This site poses a chemical problem of mixed surfaces. A greasy strand edge lies next to a loop crowded with acidic residues, and a helix beyond it carries both positive and negative charges. A binder has to bury oily side chains against the first, answer the charges of the second and avoid clashing with the third. The target is a haloacid dehalogenase from Candidatus Peregrinibacteria, and the binder is a minibinder of 91 residues. Everything said here about structure or binding comes out of a model; none of it has been measured.

Target sequence: MDAIIFDFDGVIVDSEKYWRREEKKFFNSVIPHWNEADHHKIVGMTMAGSYELFKKEYKIAISLEKYLEKYRDIARRVYEQCSLIEGMTVLLGKLQKATIPLAVASSAPGEWVRHILKNQGIIGYFRAIVTAEDIGEHEGKPKPAIYLLTAKKLGVRPETCIAIEDATNGILAAKTAGMQCIGVDFPDGTPQDLSQADFVITNFNELSVERLQSLI

Starting binder sequence: HHHHDRGLRRWSSELSRLFASLFALIRKLANGEGTVDEIVEEFKKLMAELKDMSDDDKPVARRFMLRVIRYFHRNFPDDERFAELLEELSQ

A model of the two together, with the target as the first chain:
């Protein structure tokens, strides 16, 4: 095992419960007849990706530019409320002590990801931080580009990486990149299809350096 | 007392198929495919499969089934069958 790559939302921070609440309000306000059952489809996507997905099935009342503007205000409210996922700081400390390279691969805008990592005092753990702006406009999860770029920035092969993900789209991206993937089943998010993950956990206390090294 | 830790257990093909089947029910709801009656009956079949799963897989499967049934109960609060299934699975 040469690296561990963390998703951000729902893995590092408990943001998914706030995203679910805020996004339901937002989509109902800008998408006539939006079906709440469709929410699971956009978990782990970029904001622009969610617009493109929903535009295929709905009439969205506003332009992409206005959609992204409103989404930015929502993101601020979400990230002001969220906290680190239980056990994250302990896990990061153990991995750093074992000198395992760590990275973040997130569909969120880089300014928010870095701001939160700094404020939580954990940005120094990560050798690479790859975010929405670093990949092509149409290359977001479930496409593998973000994970391939992260492995490249770390100087490691994808098949020697473990990705930690909570979302269907992120798991598909990591597996398509050729990585081992740990799915996290934390209680407050919208249900996601974890079936393509190699392993599933319900709390970070299930992970140890020894357990992680045994996966490859 | 010491515990031997052999590493994380790989997700079995049986557990993977169960998760895929449970999520397929969520997709049916989202796409307007099938009826609530069909979703209830398919969920009951998956609960029966839980009984045959290994002792290692059962707790993981049960937790995910609980999340899925809570999701359906939220979407159909007046359908008592989802509340009944949630109660049964919580025991």
């Amino acid at each position: 095992m040469d690296a561990i790559i963390f998703d951000f939302d729902g893995v590092i921070v408990d943001s998914e419960k706030y995203w679910r609440r805020e996004e339901k309000k937002f989509f109902n306000s800008v998408i006539p007849h939006w079906n709440e059952a469709d929410h699971h489809k956009i978990v782990g996507m970029t904001m622009a990706g969610s617009y493109e997905l929903f535009k295929k099935e709905y009439k969205i009342a506003i332009s992409l530019e206005k959609y992204l503007e409103k989404y930015r205000d929502i993101a601020r409210r979400v990230y002001e409320q969220c906290s680190l996922i239980e056990g994250m700081t302990v896990l990061l400390g153990k991995l750093q002590k074992a000198t395992i390279p760590l990275a973040v691969a997130s569909s969120a805008p880089g300014e928010w990801v870095r701001h939160i990592l700094k404020n939580q005092g954990i940005i120094g753990y990560f050798r690479a931080i790859v975010t929405a702006e670093d990949i092509g406009e149409h290359e977001g999860k479930p496409k593998p580009a973000i994970y391939l770029l992260t492995a490249k920035k770390l100087g490691v092969r994808p098949e020697t990486c473990i990705a930690i993900e909570d979302a269907t789209n992120g798991i598909l991206a990591a597996k398509t990149a050729g990585m081992q993937c740990i799915g996290v089943d934390f209680p407050d998010g919208t249900p996601q299809d974890l079936s393509q993950a190699d392993f599933v956990i319900t709390n970070f206390n299930e992970l140890s350096v020894e357990r992680l090294q045994s996966l490859i | 007392h010491h515990h031997h830790d052999r590493g994380l257990r790989r997700w079995s093909s049986e557990l993977s198929r169960l998760f895929a089947s449970l999520f397929a029910l969520i997709r049916k709801l989202a796409n307007g495919e099938g009826t609530v009656d069909e979703i209830v009956e398919e969920f009951k079949k998956l609960m029966a499969e839980l009984k045959d799963m290994s002792d290692d897989d059962k707790p993981v499967a049960r937790r995910f089934m609980l999340r899925v049934i809570r999701y359906f109960h939220r979407n159909f609060p007046d359908d008592e069958r989802f509340a009944e299934l949630l109660e049964e699975l919580s025991q």

In the starting model, the binder's N-terminal loop (L8, R10, W11) lies along target residues D198 to V200 and the nearby helix residues R211 and L215. Its helix 1 (F19, F23, I26, L29, A30) runs past target S195, L194, Q192, P191, H40 and A37. Its helix 3 (R63, F64, R67, Y71, R74) covers target T202, D185 to G189, Q192 and P191, and ends near R20. Each round makes its swaps on the reference, the best design so far.

### Round 1: R9P + I26N + R67S

Q: Binder R9, in the loop, only grazes target F199. I26, on helix 1, rests on H40 and P191. R67, on helix 3, forms a salt bridge with D185, hydrogen-bonds to the backbone of F186 and G189, and lies on P187. What happens when they become proline, asparagine and serine?

A: Predicted affinity is far lower, and the reference stays. The model finds no trustworthy placement, so there are no new contacts to read. One likely factor is I26N, which puts a polar group where a greasy one sat, but the three swaps can't be separated.

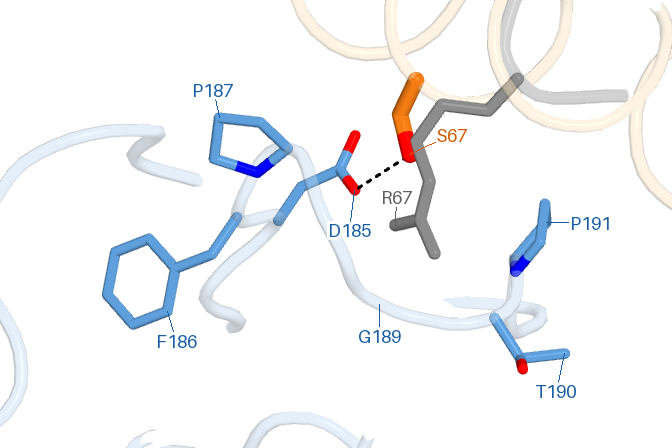
R67S in close-up with target D185, F186, P187, G189, T190 and P191; the old side chain is gray, the new one orange and the target's residues blue. Dashes in these pictures mark polar contacts in a single prediction; only those that persist from model to model count as bonds in the text.

### Round 2: A30V + F64Y + Y71R

Q: Binder A30 sits against target A37, and F64 lies on Q192. Y71 hydrogen-bonds to the backbone of A37 and covers P191. Can this stretch take a larger A30, a hydroxyl on F64 and a charge in place of Y71?

A: The variant comes out far behind in the prediction, and the reference is unchanged. Its pose is too uncertain to interpret. Y71R may contribute by removing the aromatic ring that rested on P191, though the blame could lie with either partner.

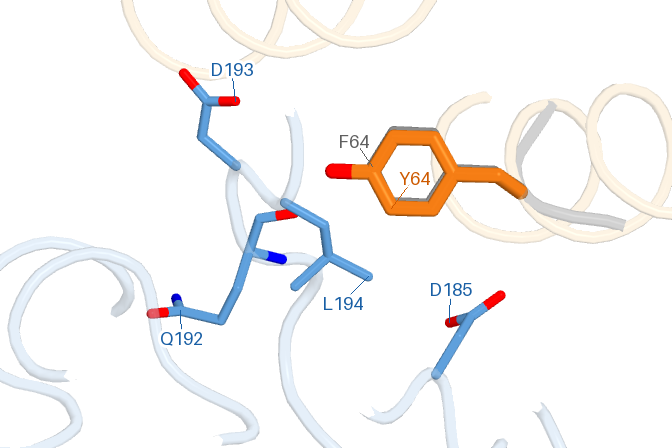
F64Y laid onto the earlier design's pose, near target D185, Q192, D193 and L194.

### Round 3: L8S + F19L + F23Y

Q: Binder L8 nestles among target F199, L207, R211 and L215. F19 covers L194 and S195, while F23 touches H40, Q192 and D193. What if the first turns polar, the second loses its ring and the third gains a hydroxyl?

A: It scores far below the reference, which carries on. Again the model offers no reliable interface. L8S plausibly hurts, since serine is small and polar and its neighbors are mostly greasy, but the round doesn't isolate it.

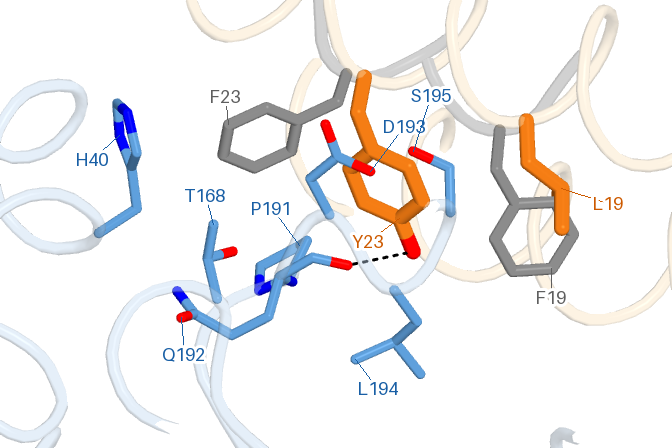
F23Y and F19L beside target H40, T168, P191, Q192, D193, L194 and S195.

### Round 4: R10Y + F23A + I26L

Q: Binder R10 forms a salt bridge with target D198, hydrogen-bonds to Q180 and lies on F199. F23 touches H40, Q192 and D193, and I26 touches H40 and P191. Can tyrosine, alanine and leucine stand in for them?

A: Predicted affinity drops a long way, so the reference holds. No dependable pose emerges. F23A strips away most of a large aromatic side chain, which probably leaves less to bury, but its share of the loss is unknown.

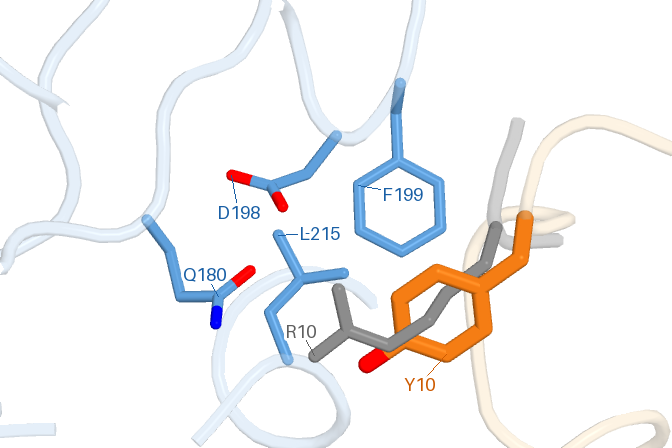
R10Y near target Q180, D198, F199 and L215.

### Round 5: R10E + L29Y + F64V

Q: R10 again, with its salt bridge to target D198, now becomes an acid. Binder L29, which rests on A37, becomes tyrosine, and F64, which lies on Q192, becomes valine. How does the design respond?

A: It lands far behind in the prediction, and the reference remains. The binding mode can't be read with confidence. A natural suspicion falls on R10E, which sets a negative charge facing the negative D198, though two other swaps came with it.

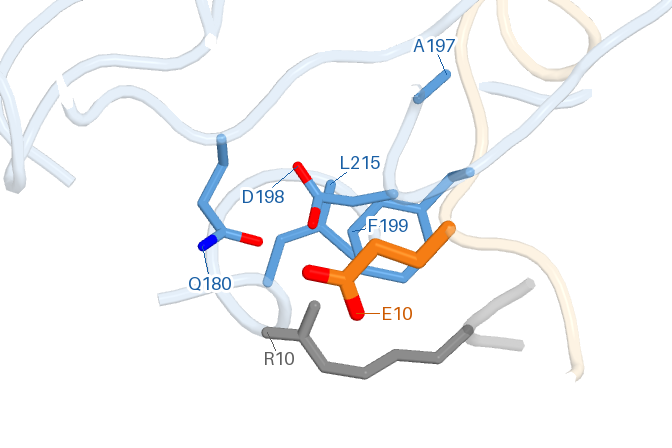
R10E laid onto the earlier design's pose, with target Q180, A197, D198, F199 and L215.

### Round 6: D5E + F23L + I26T

Q: Binder D5 has no steady contact with the target, so D5E keeps a charge where little seems to depend on it. F23L and I26T alter two helix 1 residues that share target H40; F23 also meets Q192 and D193, and I26 meets P191. Is that a gentle change?

A: Predicted affinity is lower, though the fall is smaller than in the earlier rounds. The reference stays, and the model is still unsure where the variant sits. Losing the ring at F23 and gaining a polar group at I26 may both matter.

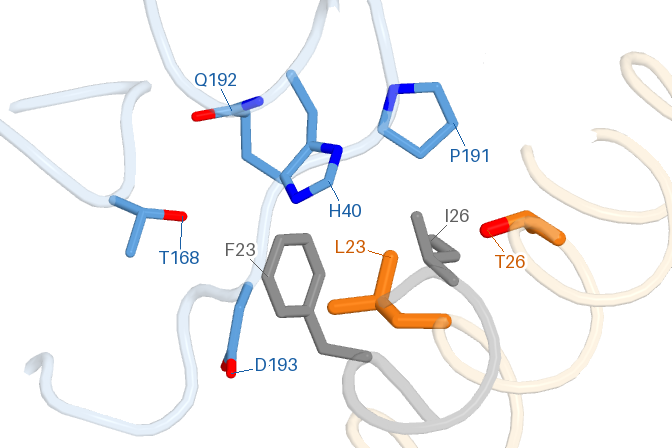
F23L and I26T with target H40, T168, P191, Q192 and D193.

### Round 7: R10K + F19E + A30N

Q: R10K keeps the positive charge near target D198. F19E replaces a ring that covers L194 and S195 with an acid, and A30N enlarges a small residue beside A37. Does keeping the charge at R10 carry the design through?

A: No, it scores far below the reference, which is kept. There is no settled interface to inspect. F19E is a reasonable suspect, since it places a charge against greasy L194, but the combination hides what R10K does alone.

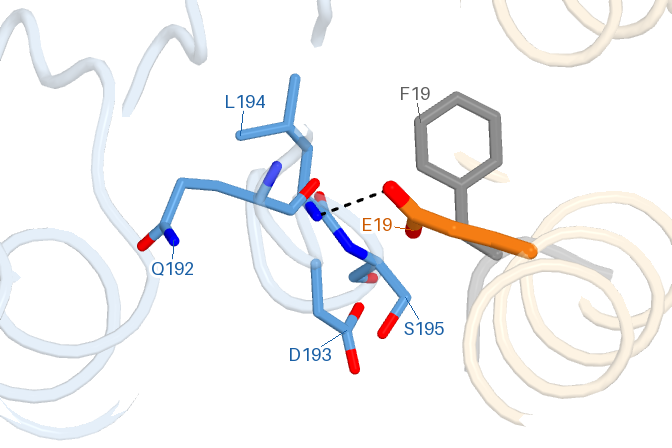
F19E near target Q192, D193, L194 and S195.

### Round 8: D5W + R10Y + A20L

Q: Binder D5 makes no steady contact, and A20 only brushes target D193 and S195. Both become large and greasy, while R10, the salt-bridge partner of D198, becomes tyrosine again. Does added bulk help?

A: The variant falls far behind in the prediction, leaving the reference in place. Its pose can't be trusted. R10Y gives up the positive charge opposite D198, which may be part of the cost.

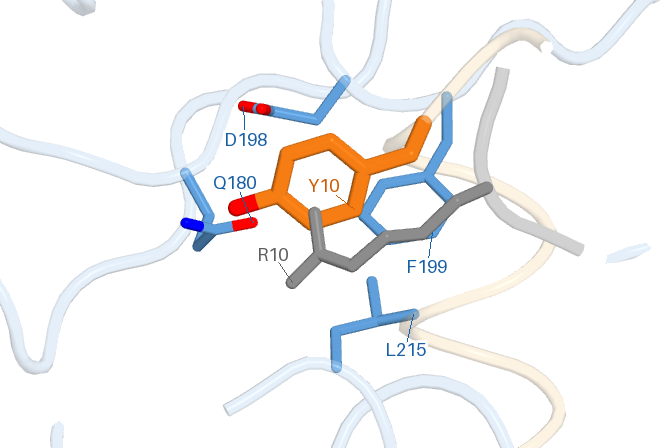
R10Y laid onto the earlier design's pose, with target Q180, D198, F199 and L215.

### Round 9: L8E + F19L + R67K

Q: Binder L8, among target F199, L207, R211 and L215, becomes an acid. F19, on L194 and S195, becomes leucine. R67, which bridges to D185, becomes lysine and keeps its charge. What does the trio do?

A: Predicted affinity is much lower, and the reference doesn't move. The model gives no firm interface. L8E probably suits its greasy neighbors poorly, even with R211 close by. R67K can't be judged in this company.

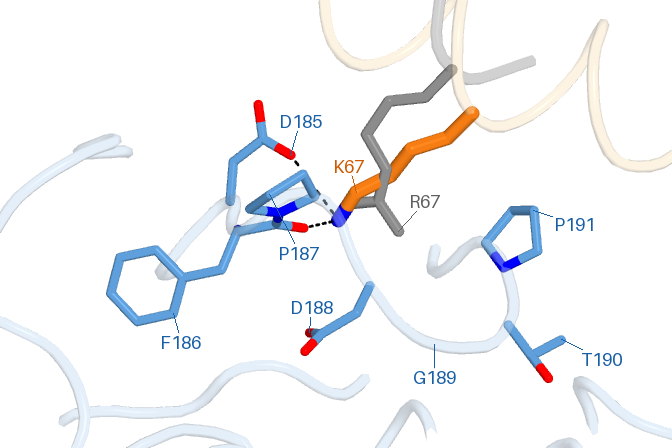
R67K beside target D185, F186, P187, D188, G189, T190 and P191.

### Round 10: R6K + L8F + R9S

Q: Binder R6 has no steady contact, and R9 only skims target F199. L8 has the greasy pocket of F199, L207 and L215, with R211 alongside. If that pocket likes oily side chains, will it take phenylalanine?

A: The design scores far below the reference, which stays, and again the placement is unclear. Phenylalanine is greasy too, so polarity is not the issue at L8F; its size or shape may be. The other swaps leave that open.

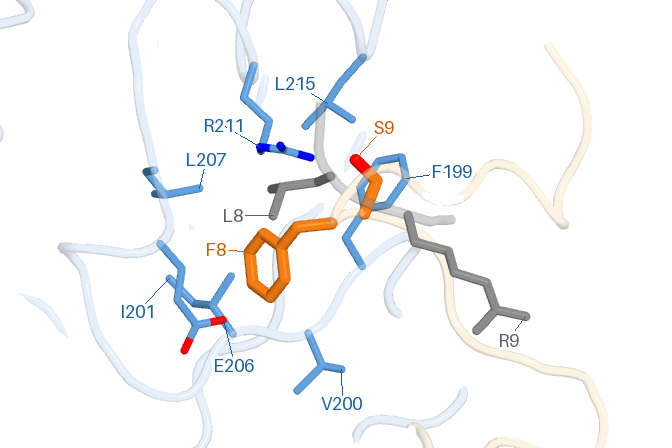
L8F and R9S with target F199, V200, I201, E206, L207, R211 and L215.

### Round 11: F19Y + R67K + R74E

Q: Binder F19 covers target L194 and S195. R67 bridges to D185 and hydrogen-bonds to the backbone of F186 and G189. R74 sits close to R20, positive beside positive. What follows from a hydroxyl, a lysine and a reversed charge?

A: This one comes out ahead in the prediction and becomes the reference. Y19 stays on L194 and hydrogen-bonds to D185. K67 keeps the bridge to D185 and the bond to F186's backbone, and reaches P191 as well as P187. E74 now forms a salt bridge with R20, so relief of that repulsion is a likely contributor, though not an isolated one.

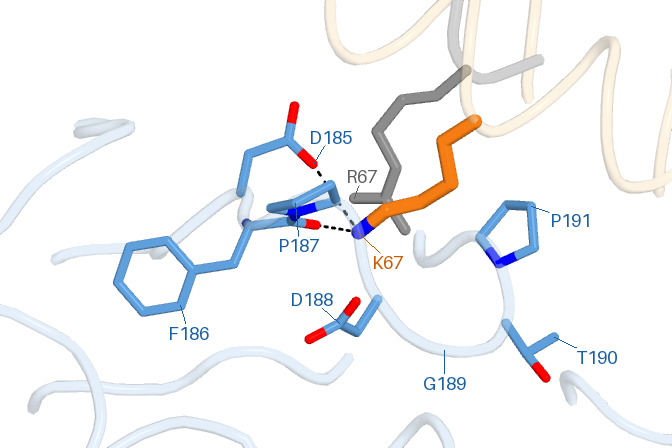
R67K near target D185, F186, P187, D188, G189, T190 and P191.

### Round 12: W11V + S16A + I26V

Q: In the new reference, binder W11 covers target L194, S195, D198 and V200, and its side chain hydrogen-bonds to the backbone of A197. S16 just reaches S195, and I26 rests on H40 and P191. All three shrink. Is contact lost?

A: Predicted affinity is far higher, and this becomes the reference. V11 touches S195, A197, D198, F199 and V200, with a backbone-to-backbone hydrogen bond to D198. A16 sits on S195, V26 keeps H40 and P191, and R9 gains a backbone pairing with V200. Smaller greasy side chains may let the loop lie closer, but the contacts don't fully explain so large a gain.

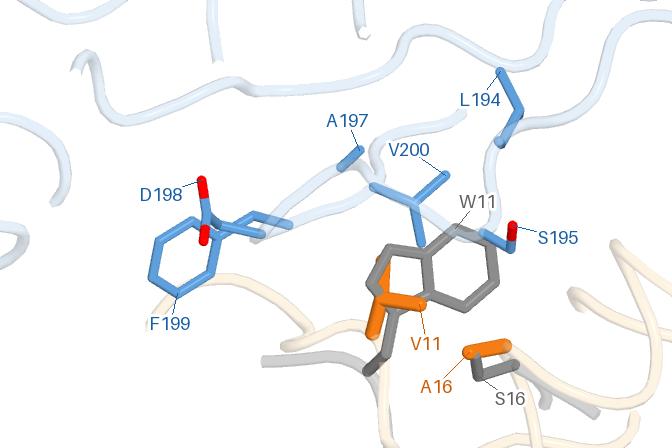
W11V and S16A with target L194, S195, A197, D198, F199 and V200.

### Round 13: V11F + A30S + F64M

Q: V11, with the contacts just described, becomes aromatic. Binder A30, which lies on target A37 and D38 and whose backbone hydrogen-bonds to N35, becomes serine. F64, on Q192, becomes methionine. Does the interface hold?

A: It scores far below the reference, which stays. F11 keeps the backbone pairing with D198 but loses A197 and F199, and R9's pairing with V200 disappears. S30 gains hydrogen bonds to D38 and the backbone of A37, while M64 makes only marginal contact. A bulky ring at V11 may disturb the loop, but the swaps came together.

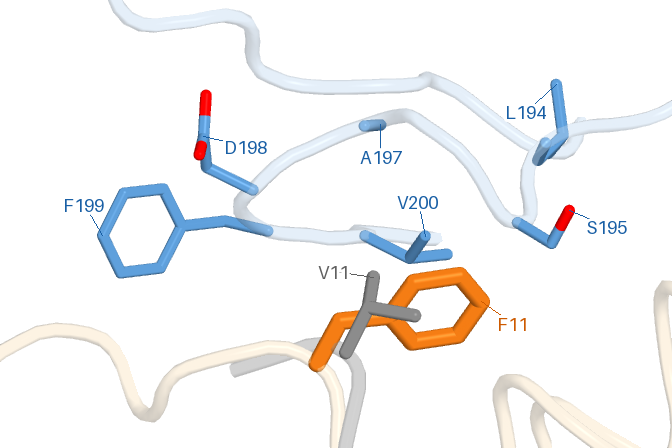
V11F beside target L194, S195, A197, D198, F199 and V200.

### Round 14: L8I + R9H + V60F

Q: Binder L8 touches target I182, F199, L207, R211 and L215. R9 pairs backbone to backbone with V200 and lies against it. V60, on helix 3, hardly meets D185 and V200. What do isoleucine, histidine and phenylalanine change?

A: The variant comes out ahead in the prediction and is the new reference. I8 gives up I182 but adds I201 and L212, and its backbone hydrogen-bonds to R211. H9 keeps both of R9's contacts. F60 now covers V200 and T202, so extra greasy surface there is a plausible help.

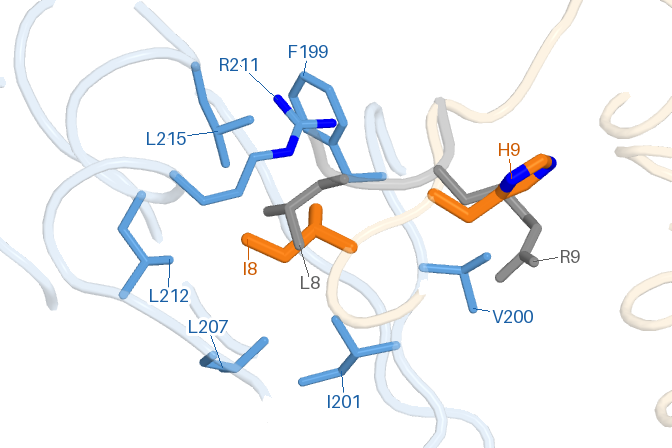
L8I and R9H with target F199, V200, I201, L207, R211, L212 and L215.

### Round 15: I8Y + Y19R + L29K

Q: I8 sits among target F199, I201, L207, R211, L212 and L215. Binder Y19 covers L194 and S195, and L29 lies on A37. One becomes a larger aromatic and two become positively charged. Can the site absorb that?

A: Predicted affinity falls far below the reference, which is retained, and the model loses its grip on the pose. Y19R and L29K both put charge where uncharged side chains met greasy neighbors, a likely but unseparated cause.

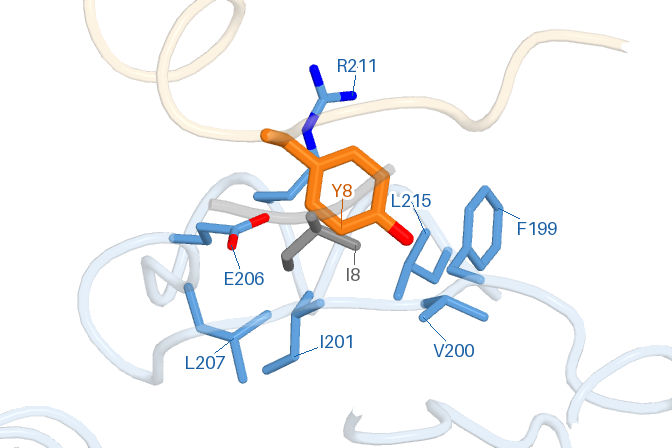
I8Y near target F199, V200, I201, E206, L207, R211 and L215.

### Round 16: F23L + F64Y + E74D

Q: Binder F23 touches target H40, P191, Q192 and D193. F64 lies on Q192 and L194, and E74 holds its salt bridge to R20. Each swap is modest: a ring lost, a hydroxyl gained, an acid shortened. Do modest swaps have modest effects?

A: The design scores below the reference, which stays. L23 keeps only D193, and V26 lets go of H40. Y64 gains a hydrogen bond to the backbone of Q192. D74 has no steady contact; its shorter side chain may not reach R20.

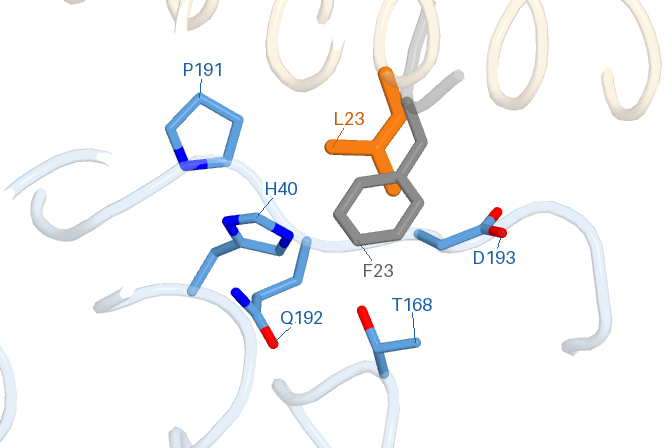
F23L with target H40, T168, P191, Q192 and D193.

### Round 17: R27K + F64A + K67E

Q: Binder R27 only brushes target H40. F64 lies on Q192 and L194. K67 hydrogen-bonds to the backbone of F186 and D188 and rests on P191. What if the second is cut back and the third reverses its charge near D185?

A: Predicted affinity is about level with the reference, which is kept. A64 has no steady contact, and E67 stays on P191 with its negative charge close to that of D185. On charge and contact alone a loss would seem likely, so the contacts don't explain this result.

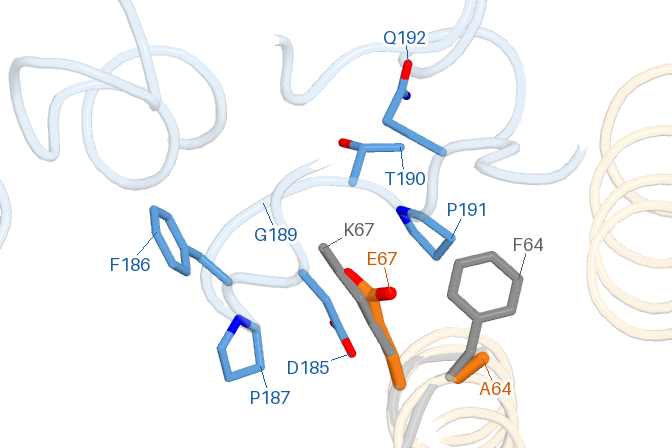
K67E and F64A beside target D185, F186, P187, G189, T190, P191 and Q192.

### Round 18: F23N + F60L + R63F

Q: F23 keeps its contacts with target H40, P191, Q192 and D193, and F60 covers V200 and T202. Binder R63 bridges to D185, hydrogen-bonds to its backbone and touches T202. Can polar, smaller and uncharged replacements do the same work?

A: The variant comes out behind in the prediction, and the reference stands. N23 hydrogen-bonds to the backbone of Q192 and D193 but loses H40 and P191. L60 keeps only V200. F63 spreads over D185, F186, P187 and T202 without the salt bridge, though K67 now forms one with D185. Lost aromatic contact at F23 is a plausible part of the decline.

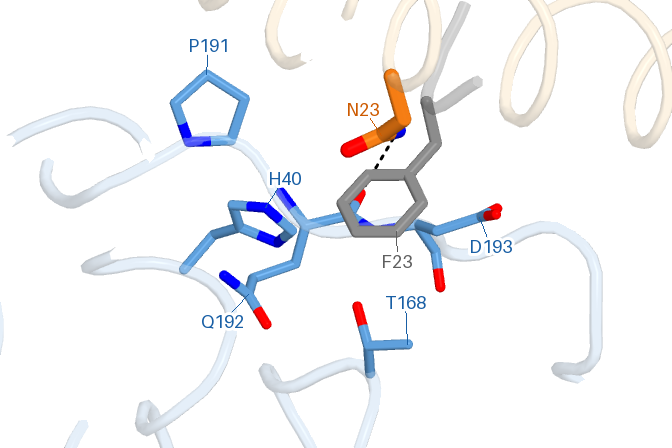
F23N near target H40, T168, P191, Q192 and D193.

### The design that stands

The best design overall is the reference set in round 14. It carries L8I, R9H, W11V, S16A, F19Y, I26V, V60F, R67K and R74E, and its predicted affinity is far higher than the starting design's.

Final binder sequence: HHHHDRGIHRVSSELARLYASLFALVRKLANGEGTVDEIVEEFKKLMAELKDMSDDDKPFARRFMLKVIRYFHENFPDDERFAELLEELSQ

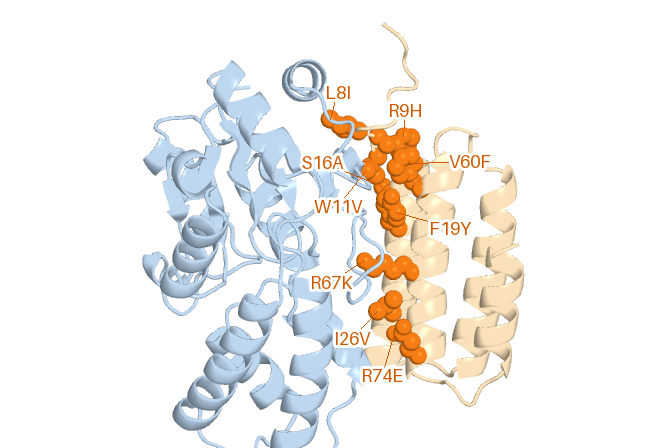
The whole final complex, target pale blue and binder pale orange, with the side chains that differ from the start as orange spheres.

### What this target wants from a binder

The predictions favor a loop with compact, greasy side chains along the target's strand edge. At position 8, leucine and isoleucine work among F199, L207 and L215, while every round that put a polar, acidic or aromatic residue there fell far behind. At position 11, valine came with a large gain and phenylalanine with a large loss, always alongside other swaps. R10 is best left alone: each round that changed it did much worse, though none tested it by itself.

On helix 1, an aromatic at position 19 suits L194; leucine, glutamate and arginine appeared only in losing rounds. F23 is worth keeping for H40, P191, Q192 and D193, since all its replacements came with losses. Valine is the only replacement for I26 seen in a winning round. L29 and A30, beside A37, have no successful substitute.

On helix 3, phenylalanine at position 60 appears useful against V200 and T202, and an acid at 74 should be long enough to meet R20. Position 67 is less clear: lysine sits in the best design, yet glutamate came out level in mixed company, so a positive charge facing D185 is not proven necessary. F64 is equally unsettled.

What to avoid, as far as these predictions go, is charge against the greasy patches, bulky rings at positions 8 and 11, and a positive residue beside R20. Most swaps arrived in threes, so these are leanings to test one at a time.